A nanobody against a helical face of tubulin-specific chaperone A

A helical surface that mixes charged side chains with exposed hydrocarbon poses a double problem. A binder has to cover the nonpolar groups while supplying partners for the polar ones that it shields from water. Tubulin-specific chaperone A from Lactococcus presented such a surface to a nanobody (VHH).

Target sequence: MADKLRQRALLEENYYDDKRKYQRQKEAILEKENAFKRERSRLMENVYSLIPQSSHELQVLDDKMYQLNEAFLSETKRATRLLEDEVRALNSSFNTALNNLK

Starting nanobody: EVQLVESGGGLVQPGGSLRLSCAASGFDFAYYRMSWVRQAPGKGLEWIGRISANGVTDYNPSLKSLVTISRDNSKNTLYLQMNSLRAEDTATYYCARVAPGSSYGTDAFDIWGQGTTVTVSS

Modelled complex:
């Protein structure tokens, strides 16, 4: 009986520790996304101040920045989905382990 | 008796690989977080990484590309895989049990193995 209480406490400790690791990874992804958006905005503001709005070179740059943004966001969405999958697997493993103690 | 016993150390050439094992006995290994720590001659302890009971790993950022921690709970065994070894990886390698209740950015170790020595030399 005392062993089952200790084992449950260890399972919960491991679970919440693993959840915090995944939460830190989620926060890191969000921070990188926000940093990318800030740097993109800063760069484009500087360029617009130096180049006429109707120039062909600015239109080419705008197209390239759009493509870079789409690639970056696609990558962060993929990373988020993989992380969500890992969290679901962790939750399932934890529930199974708790049921095995009963 | 609670014990951790490392094995698999030895002499390896630069660029080589090595897998260390840590056999656990006397406690419910499958329920404990475990860690690897190393100590180069004349230097302090360097944390390598840890692995949760669920297999979730966390590594020292400076070593992350060189090491992989795994465990086999059915065999009560912890593993450390090391690749692309260099002379600076020469050290005594210890496995350690993370003390219950130590968490959230700080690890304490309540059980240590005796260590296994790895020498990287040409």

All structures and binding outcomes here were predicted by computation, not measured. Residues are numbered sequentially along each chain, rather than by an antibody scheme, and substitutions always refer to the nanobody.

In the starting model, the nanobody's three binding loops lay mainly along the target's helical stretch from Q7 to R24. CDR1 covered target L10 and L11 and reached the acidic pair E13 and D17. CDR2 met the target from N14 onward, and CDR3 touched target L10 and E13. This nanobody served as the current lead until a design surpassed it.

Design 1. Y31I/R50K sharply decreased predicted affinity relative to the start. In CDR1, Y31 had rested against target Q7, L10 and L11, while R50 in CDR2 had formed a salt bridge with target D17. The variant could not be placed reliably on the target. Isoleucine lacks the broad ring face and lysine has less reach than arginine, so either substitution could have been responsible, and neither was kept.

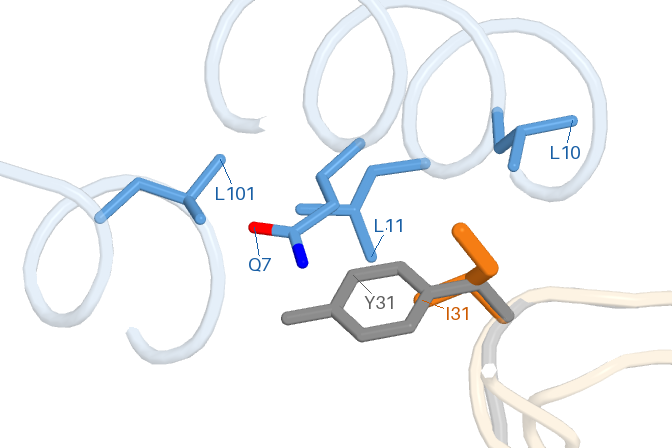
Y31I is overlaid on the earlier pose, with the old side chain in gray, the new one in orange and target Q7, L10, L11 and L101 in blue. In every panel, a dashed line is a polar contact in that particular model; a bond that most other predictions lack is treated as absent in the text.

Design 2. With Y31R/Y104W, predicted affinity fell far below that of the start, which remained the current lead. Arginine put a charge where the Y31 ring had covered the target's leucines, plausibly a poor match. Y104 in CDR3 had only grazed target D17, and tryptophan added bulk there. No dependable model of the complex emerged to distinguish the two effects.

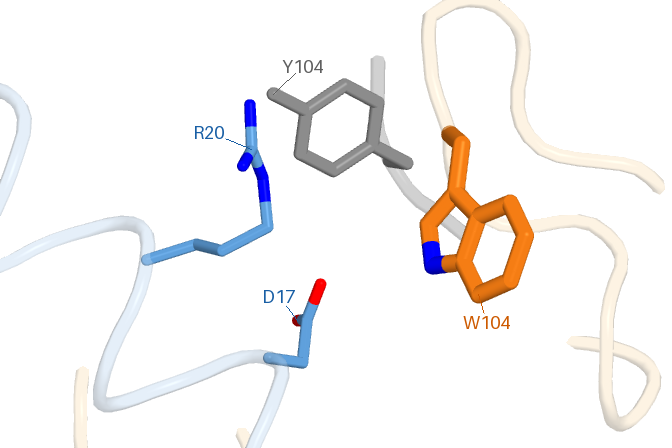
Y104W is superimposed on the earlier pose beside target D17 and R20.

Design 3. Y31F/R33K increased predicted affinity, and this pair of CDR1 substitutions was carried forward as the current lead. F31 retained the contacts with target Q7, L10 and L11 and the backbone hydrogen bond to target N14, and it also reached target L101. Removing the hydroxyl may have suited the ring to this leucine-rich patch. K33 preserved the salt bridges to target E13 and D17, while its packing shifted from target E13 to N14. Neither substitution was tested alone, so the gain belonged to the pair.

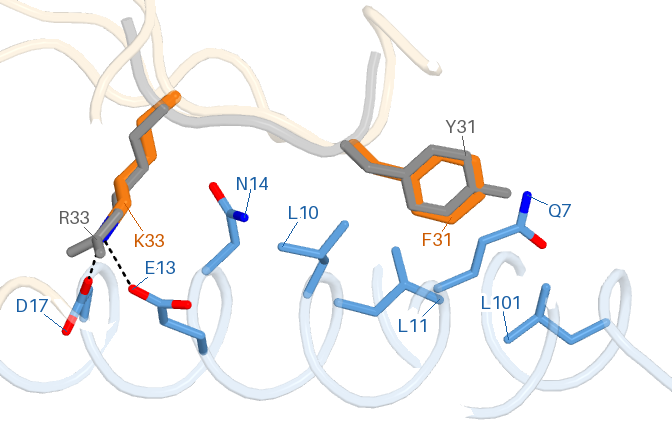
Y31F and R33K are shown with target Q7, L10, L11, E13, N14, D17 and L101.

Design 4. S52E/A53L caused a large decrease in predicted affinity and was discarded. Both original CDR2 residues were small: S52 had hydrogen-bonded to target D18, and A53 had sat against target N14, bonding to it through the backbone. Although no trustworthy binding geometry was found, glutamate would be expected to repel target D18, and leucine may have crowded target N14.

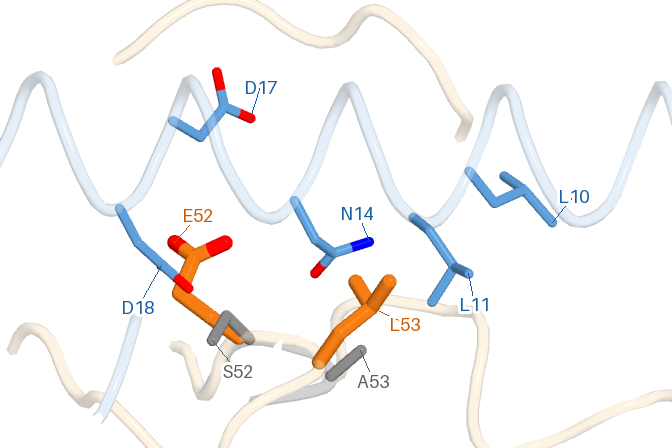
S52E and A53L are laid onto the earlier pose near target L10, L11, N14, D17 and D18.

Design 5. Predicted affinity dropped steeply with A53N/D58W, leaving the current lead in place. In that lead, D58 of CDR2 lay against target K21, although it had paired with target R24 in the starting model. Tryptophan removed a negative charge near these basic residues, while asparagine enlarged the side chain next to target N14. Either could have disturbed the fit, but the variant's position remained uncertain.

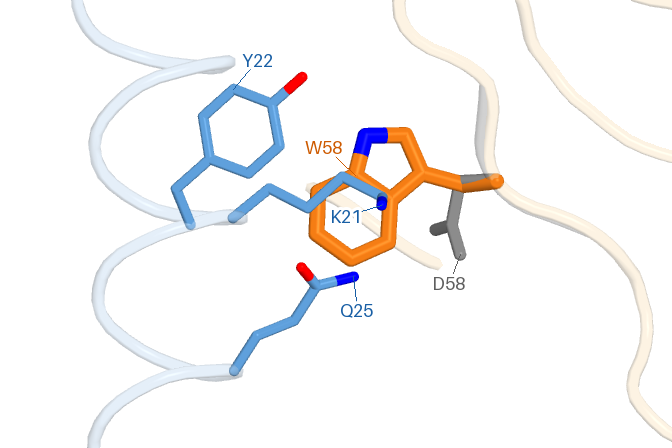
D58W is overlaid on the earlier pose with target K21, Y22 and Q25.

Design 6. D28N/A53Q greatly decreased predicted affinity and was not retained. In the current lead, D28 of CDR1 made a salt bridge with target R6 and a hydrogen bond to target Q7. Asparagine can still form hydrogen bonds but cannot supply the charge, and glutamine may have been too long for the space beside target N14. The new contacts could not be established.

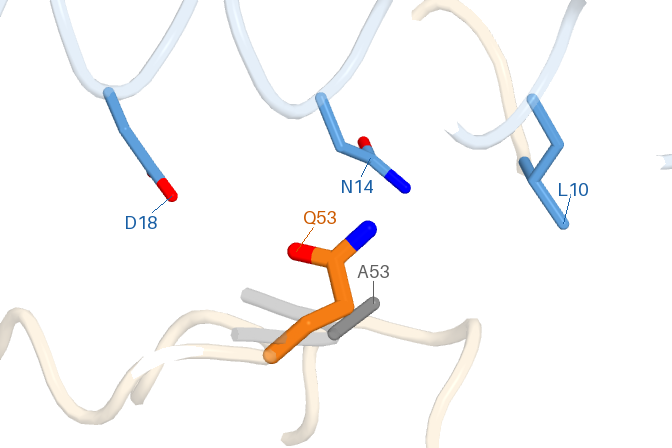
A53Q is shown beside target L10, N14 and D18.

Design 7. For A53Q/T57Q, the result was another large decrease in predicted affinity, and the current lead stood. T57 in CDR2 had bonded to target K21 through its backbone, an interaction that glutamine could in principle preserve. Suspicion therefore fell on the added bulk at position 53, though without a credible model of the complex, a change in loop shape from T57Q could not be excluded.

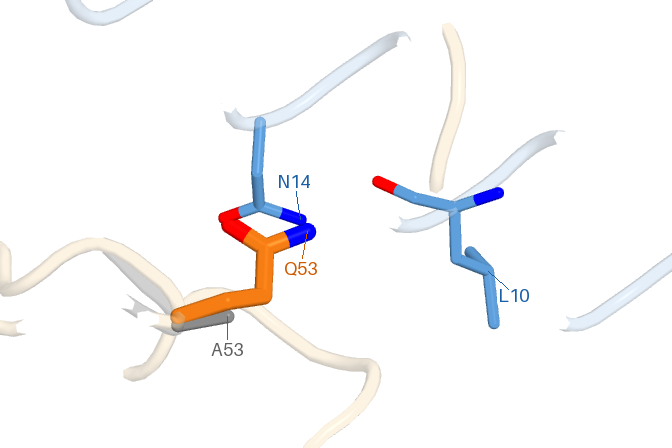
A53Q is superimposed on the earlier pose next to target L10 and N14.

Design 8. G101K/S102H lowered predicted affinity severely and was set aside. In CDR3, the G101 backbone had hydrogen-bonded to target E13, which S102 only brushed. A lysine near that acid might seem attractive, yet the variant found no well-defined placement. Glycine permits close approaches and backbone angles that other residues disfavor, and the loop may have depended on this freedom.

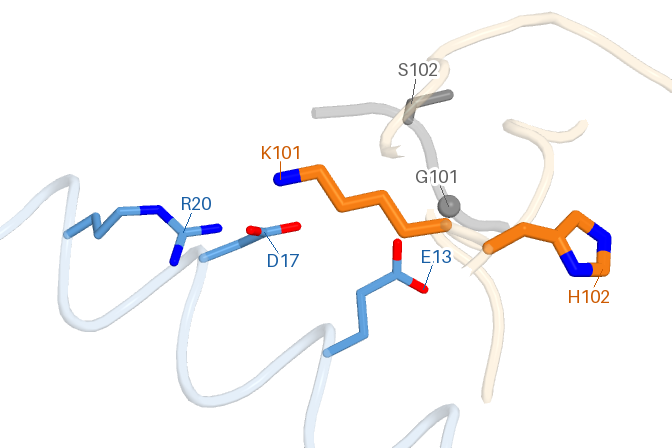
G101K and S102H appear with target E13, D17 and R20.

Design 9. F31L/D58E brought a large decrease in predicted affinity and was not adopted. L31 still touched target Q7, L10 and L11 and kept its backbone bond to target N14, but no longer reached target L101. E58 lay against target K21 as aspartate had. Elsewhere, the hydrogen bonds from nanobody D28 to target Q7 and from the A53 backbone to target N14 disappeared. These seemingly conservative substitutions may thus have shifted the seating of both CDR1 and CDR2.

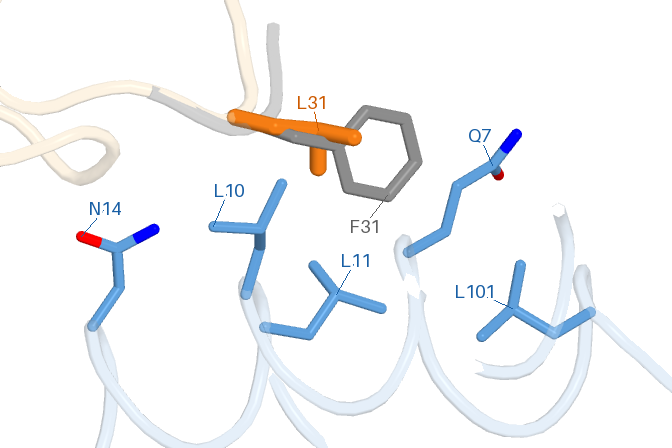
F31L is shown among target Q7, L10, L11, N14 and L101.

Design 10. After P100L/S102T, predicted affinity was far lower than that of the current lead, which was kept. P100 in CDR3 had rested on target L10, while S102 lay at the margin near target E13. Leucine preserved nonpolar character, but both replacements were bulkier and may have fitted poorly around the intervening glycine. No reliable complex was available to confirm this.

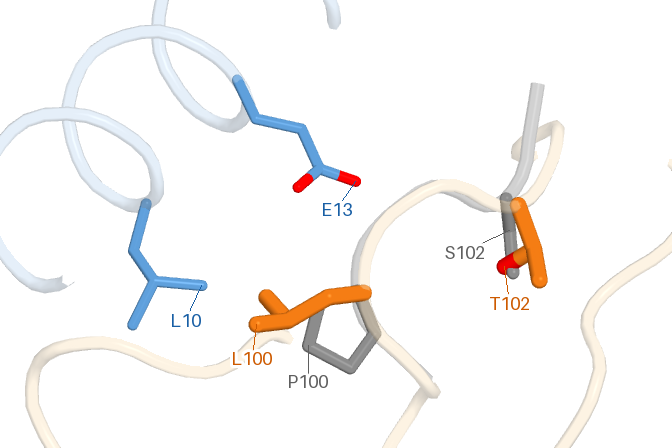
P100L and S102T are laid onto the earlier pose by target L10 and E13.

Design 11. T57Y/P100Q decreased predicted affinity by a wide margin and was dropped. Tyrosine added a large ring where the CDR2 backbone had bonded to target K21, and glutamine put a long polar side chain where proline had met target L10. The variant's orientation was unresolved, so its contacts could not show which mattered more.

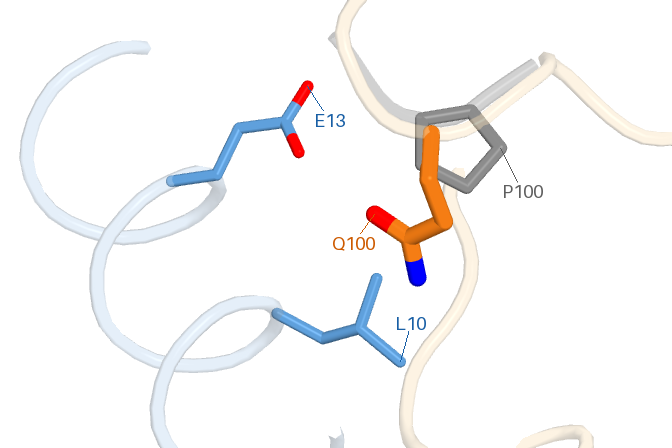
P100Q is overlaid on the earlier pose near target L10 and E13.

Design 12. The pair F31L/P100I also produced a steep fall in predicted affinity, and the current lead was unchanged. F31 and P100 had both touched target L10, from different loops. Their replacements were hydrophobic, yet no convincing complex resulted. Together with design 9, this suggested that shape mattered at the target's leucine patch as well as nonpolar character.

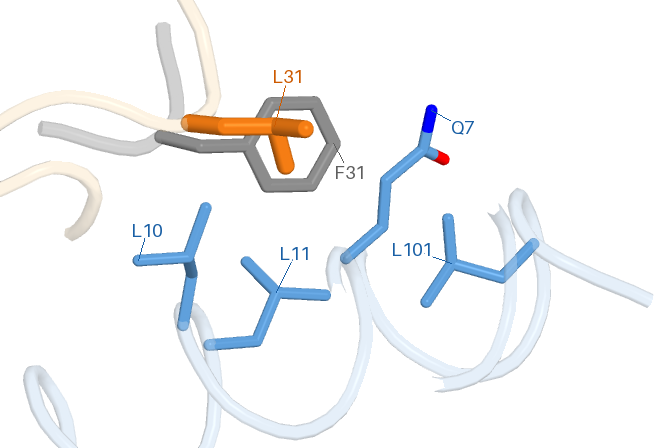
F31L appears with target Q7, L10, L11 and L101.

Design 13. With V56P/P100V, predicted affinity decreased greatly, and neither substitution was kept. V56 in CDR2 had nestled against target D18, K21 and Y22. Proline there would restrict the backbone and remove its amide hydrogen, while valine at position 100 introduced branching beside target L10. Distortion of either loop was plausible, though the binding geometry was too uncertain to tell.

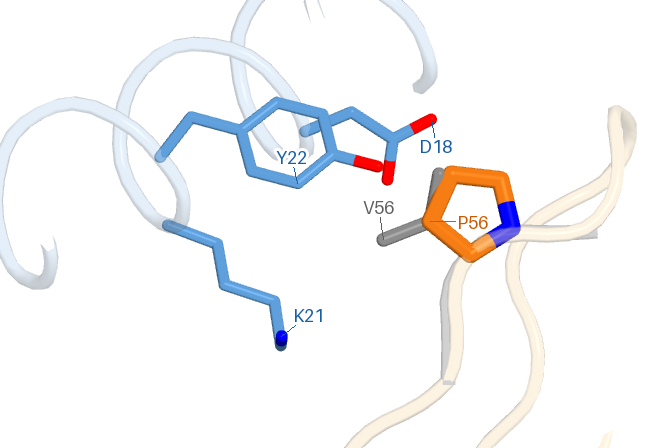
V56P is superimposed on the earlier pose with target D18, K21 and Y22.

Design 14. S52N/G101R sharply reduced predicted affinity and was discarded. Both substitutions enlarged small residues involved in hydrogen bonds, S52 with target D18 and G101 with target E13. Asparagine and arginine can each partner a carboxylate, but the variant had no dependable placement. As in designs 4 and 8, limited room or altered loop geometry offered a possible explanation.

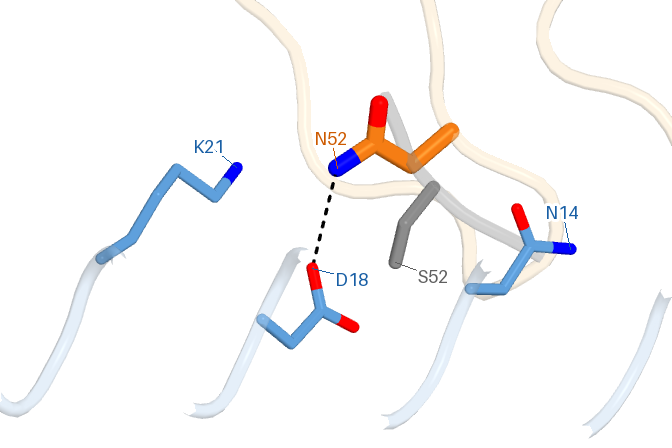
S52N is shown near target N14, D18 and K21.

Design 15. K33R/A53Q left predicted affinity far below that of the current lead and went no further. Arginine restored the starting residue, which had formed the same salt bridges to target E13 and D17 as lysine. Glutamine beside target N14 was therefore the likelier cause, though its contacts could not be determined. Every design that enlarged A53 fared badly, but always in company with another substitution.

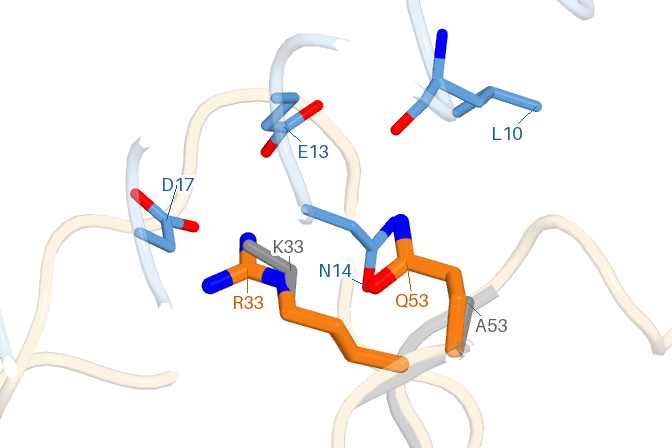
K33R and A53Q are laid onto the earlier pose with target L10, E13, N14 and D17.

Design 16. N54F/P100S greatly increased predicted affinity and became the current lead. N54 in CDR2 had hydrogen-bonded to target D18 and touched target L90. F54 gave up that bond but settled against target L11, N14, Y15, L90, S93 and F94, bridging helical segments far apart in sequence. In CDR3, S100 only skimmed target L10 and E13, where proline had pressed against L10. Burial of the new ring was the most evident explanation, although the substitutions were not separated and the small serine may also have helped the loop settle.

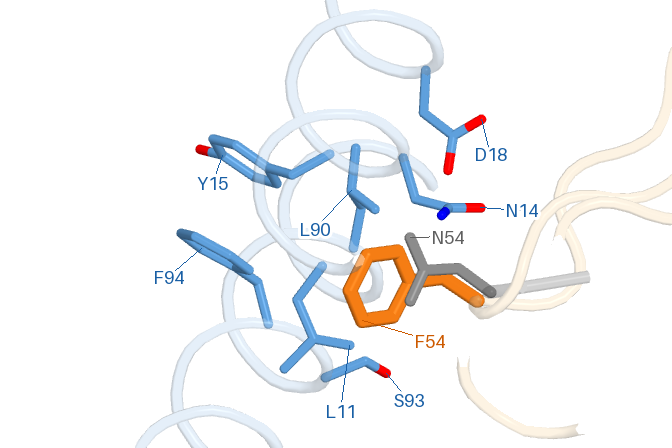
N54F is shown with target L11, N14, Y15, D18, L90, S93 and F94.

Design 16 was the best overall, carrying Y31F/R33K/N54F/P100S, with predicted affinity far above that of the start. Its interface was modelled with confidence and also included nanobody Y104 lying against target R24 and hydrogen-bonding to it.

Final nanobody: EVQLVESGGGLVQPGGSLRLSCAASGFDFAFYKMSWVRQAPGKGLEWIGRISAFGVTDYNPSLKSLVTISRDNSKNTLYLQMNSLRAEDTATYYCARVASGSSYGTDAFDIWGQGTTVTVSS

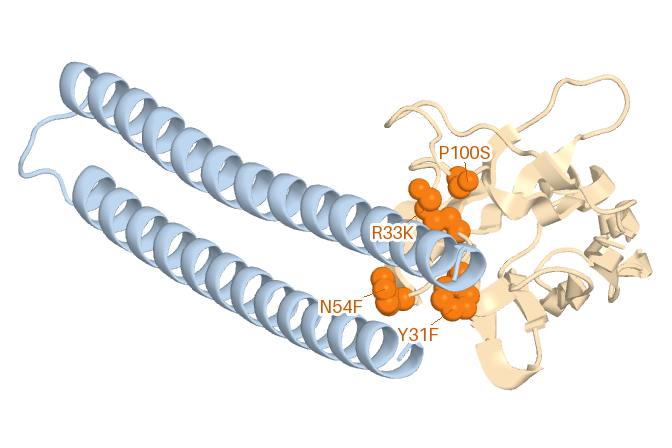
The whole final complex is shown with the target in pale blue, the nanobody in pale orange and the side chains that differ from the start as orange spheres.

For this target, the predictions favored aromatic rings at nanobody positions 31 and 54, the first over target L10, L11 and L101, the second among target L11, Y15, L90 and F94. Complementary charges accompanied them, with D28 facing target R6 and K33 facing target E13 and D17. The favored designs kept small residues at S52, A53 and G101, which hydrogen-bonded to target D18, N14 and E13 respectively, and retained V56 and T57 against target K21.

The predictions disfavored designs with nonaromatic residues at position 31, larger ones at 52, 53 or 101, or proline at 56. Position 100 accommodated proline or serine, whereas designs with longer or branched residues there fared poorly. Because all substitutions came in pairs, these preferences remained inferences, but together they pointed to aromatic bulk over the target's nonpolar patches and compact side chains where the loops bonded to its polar groups.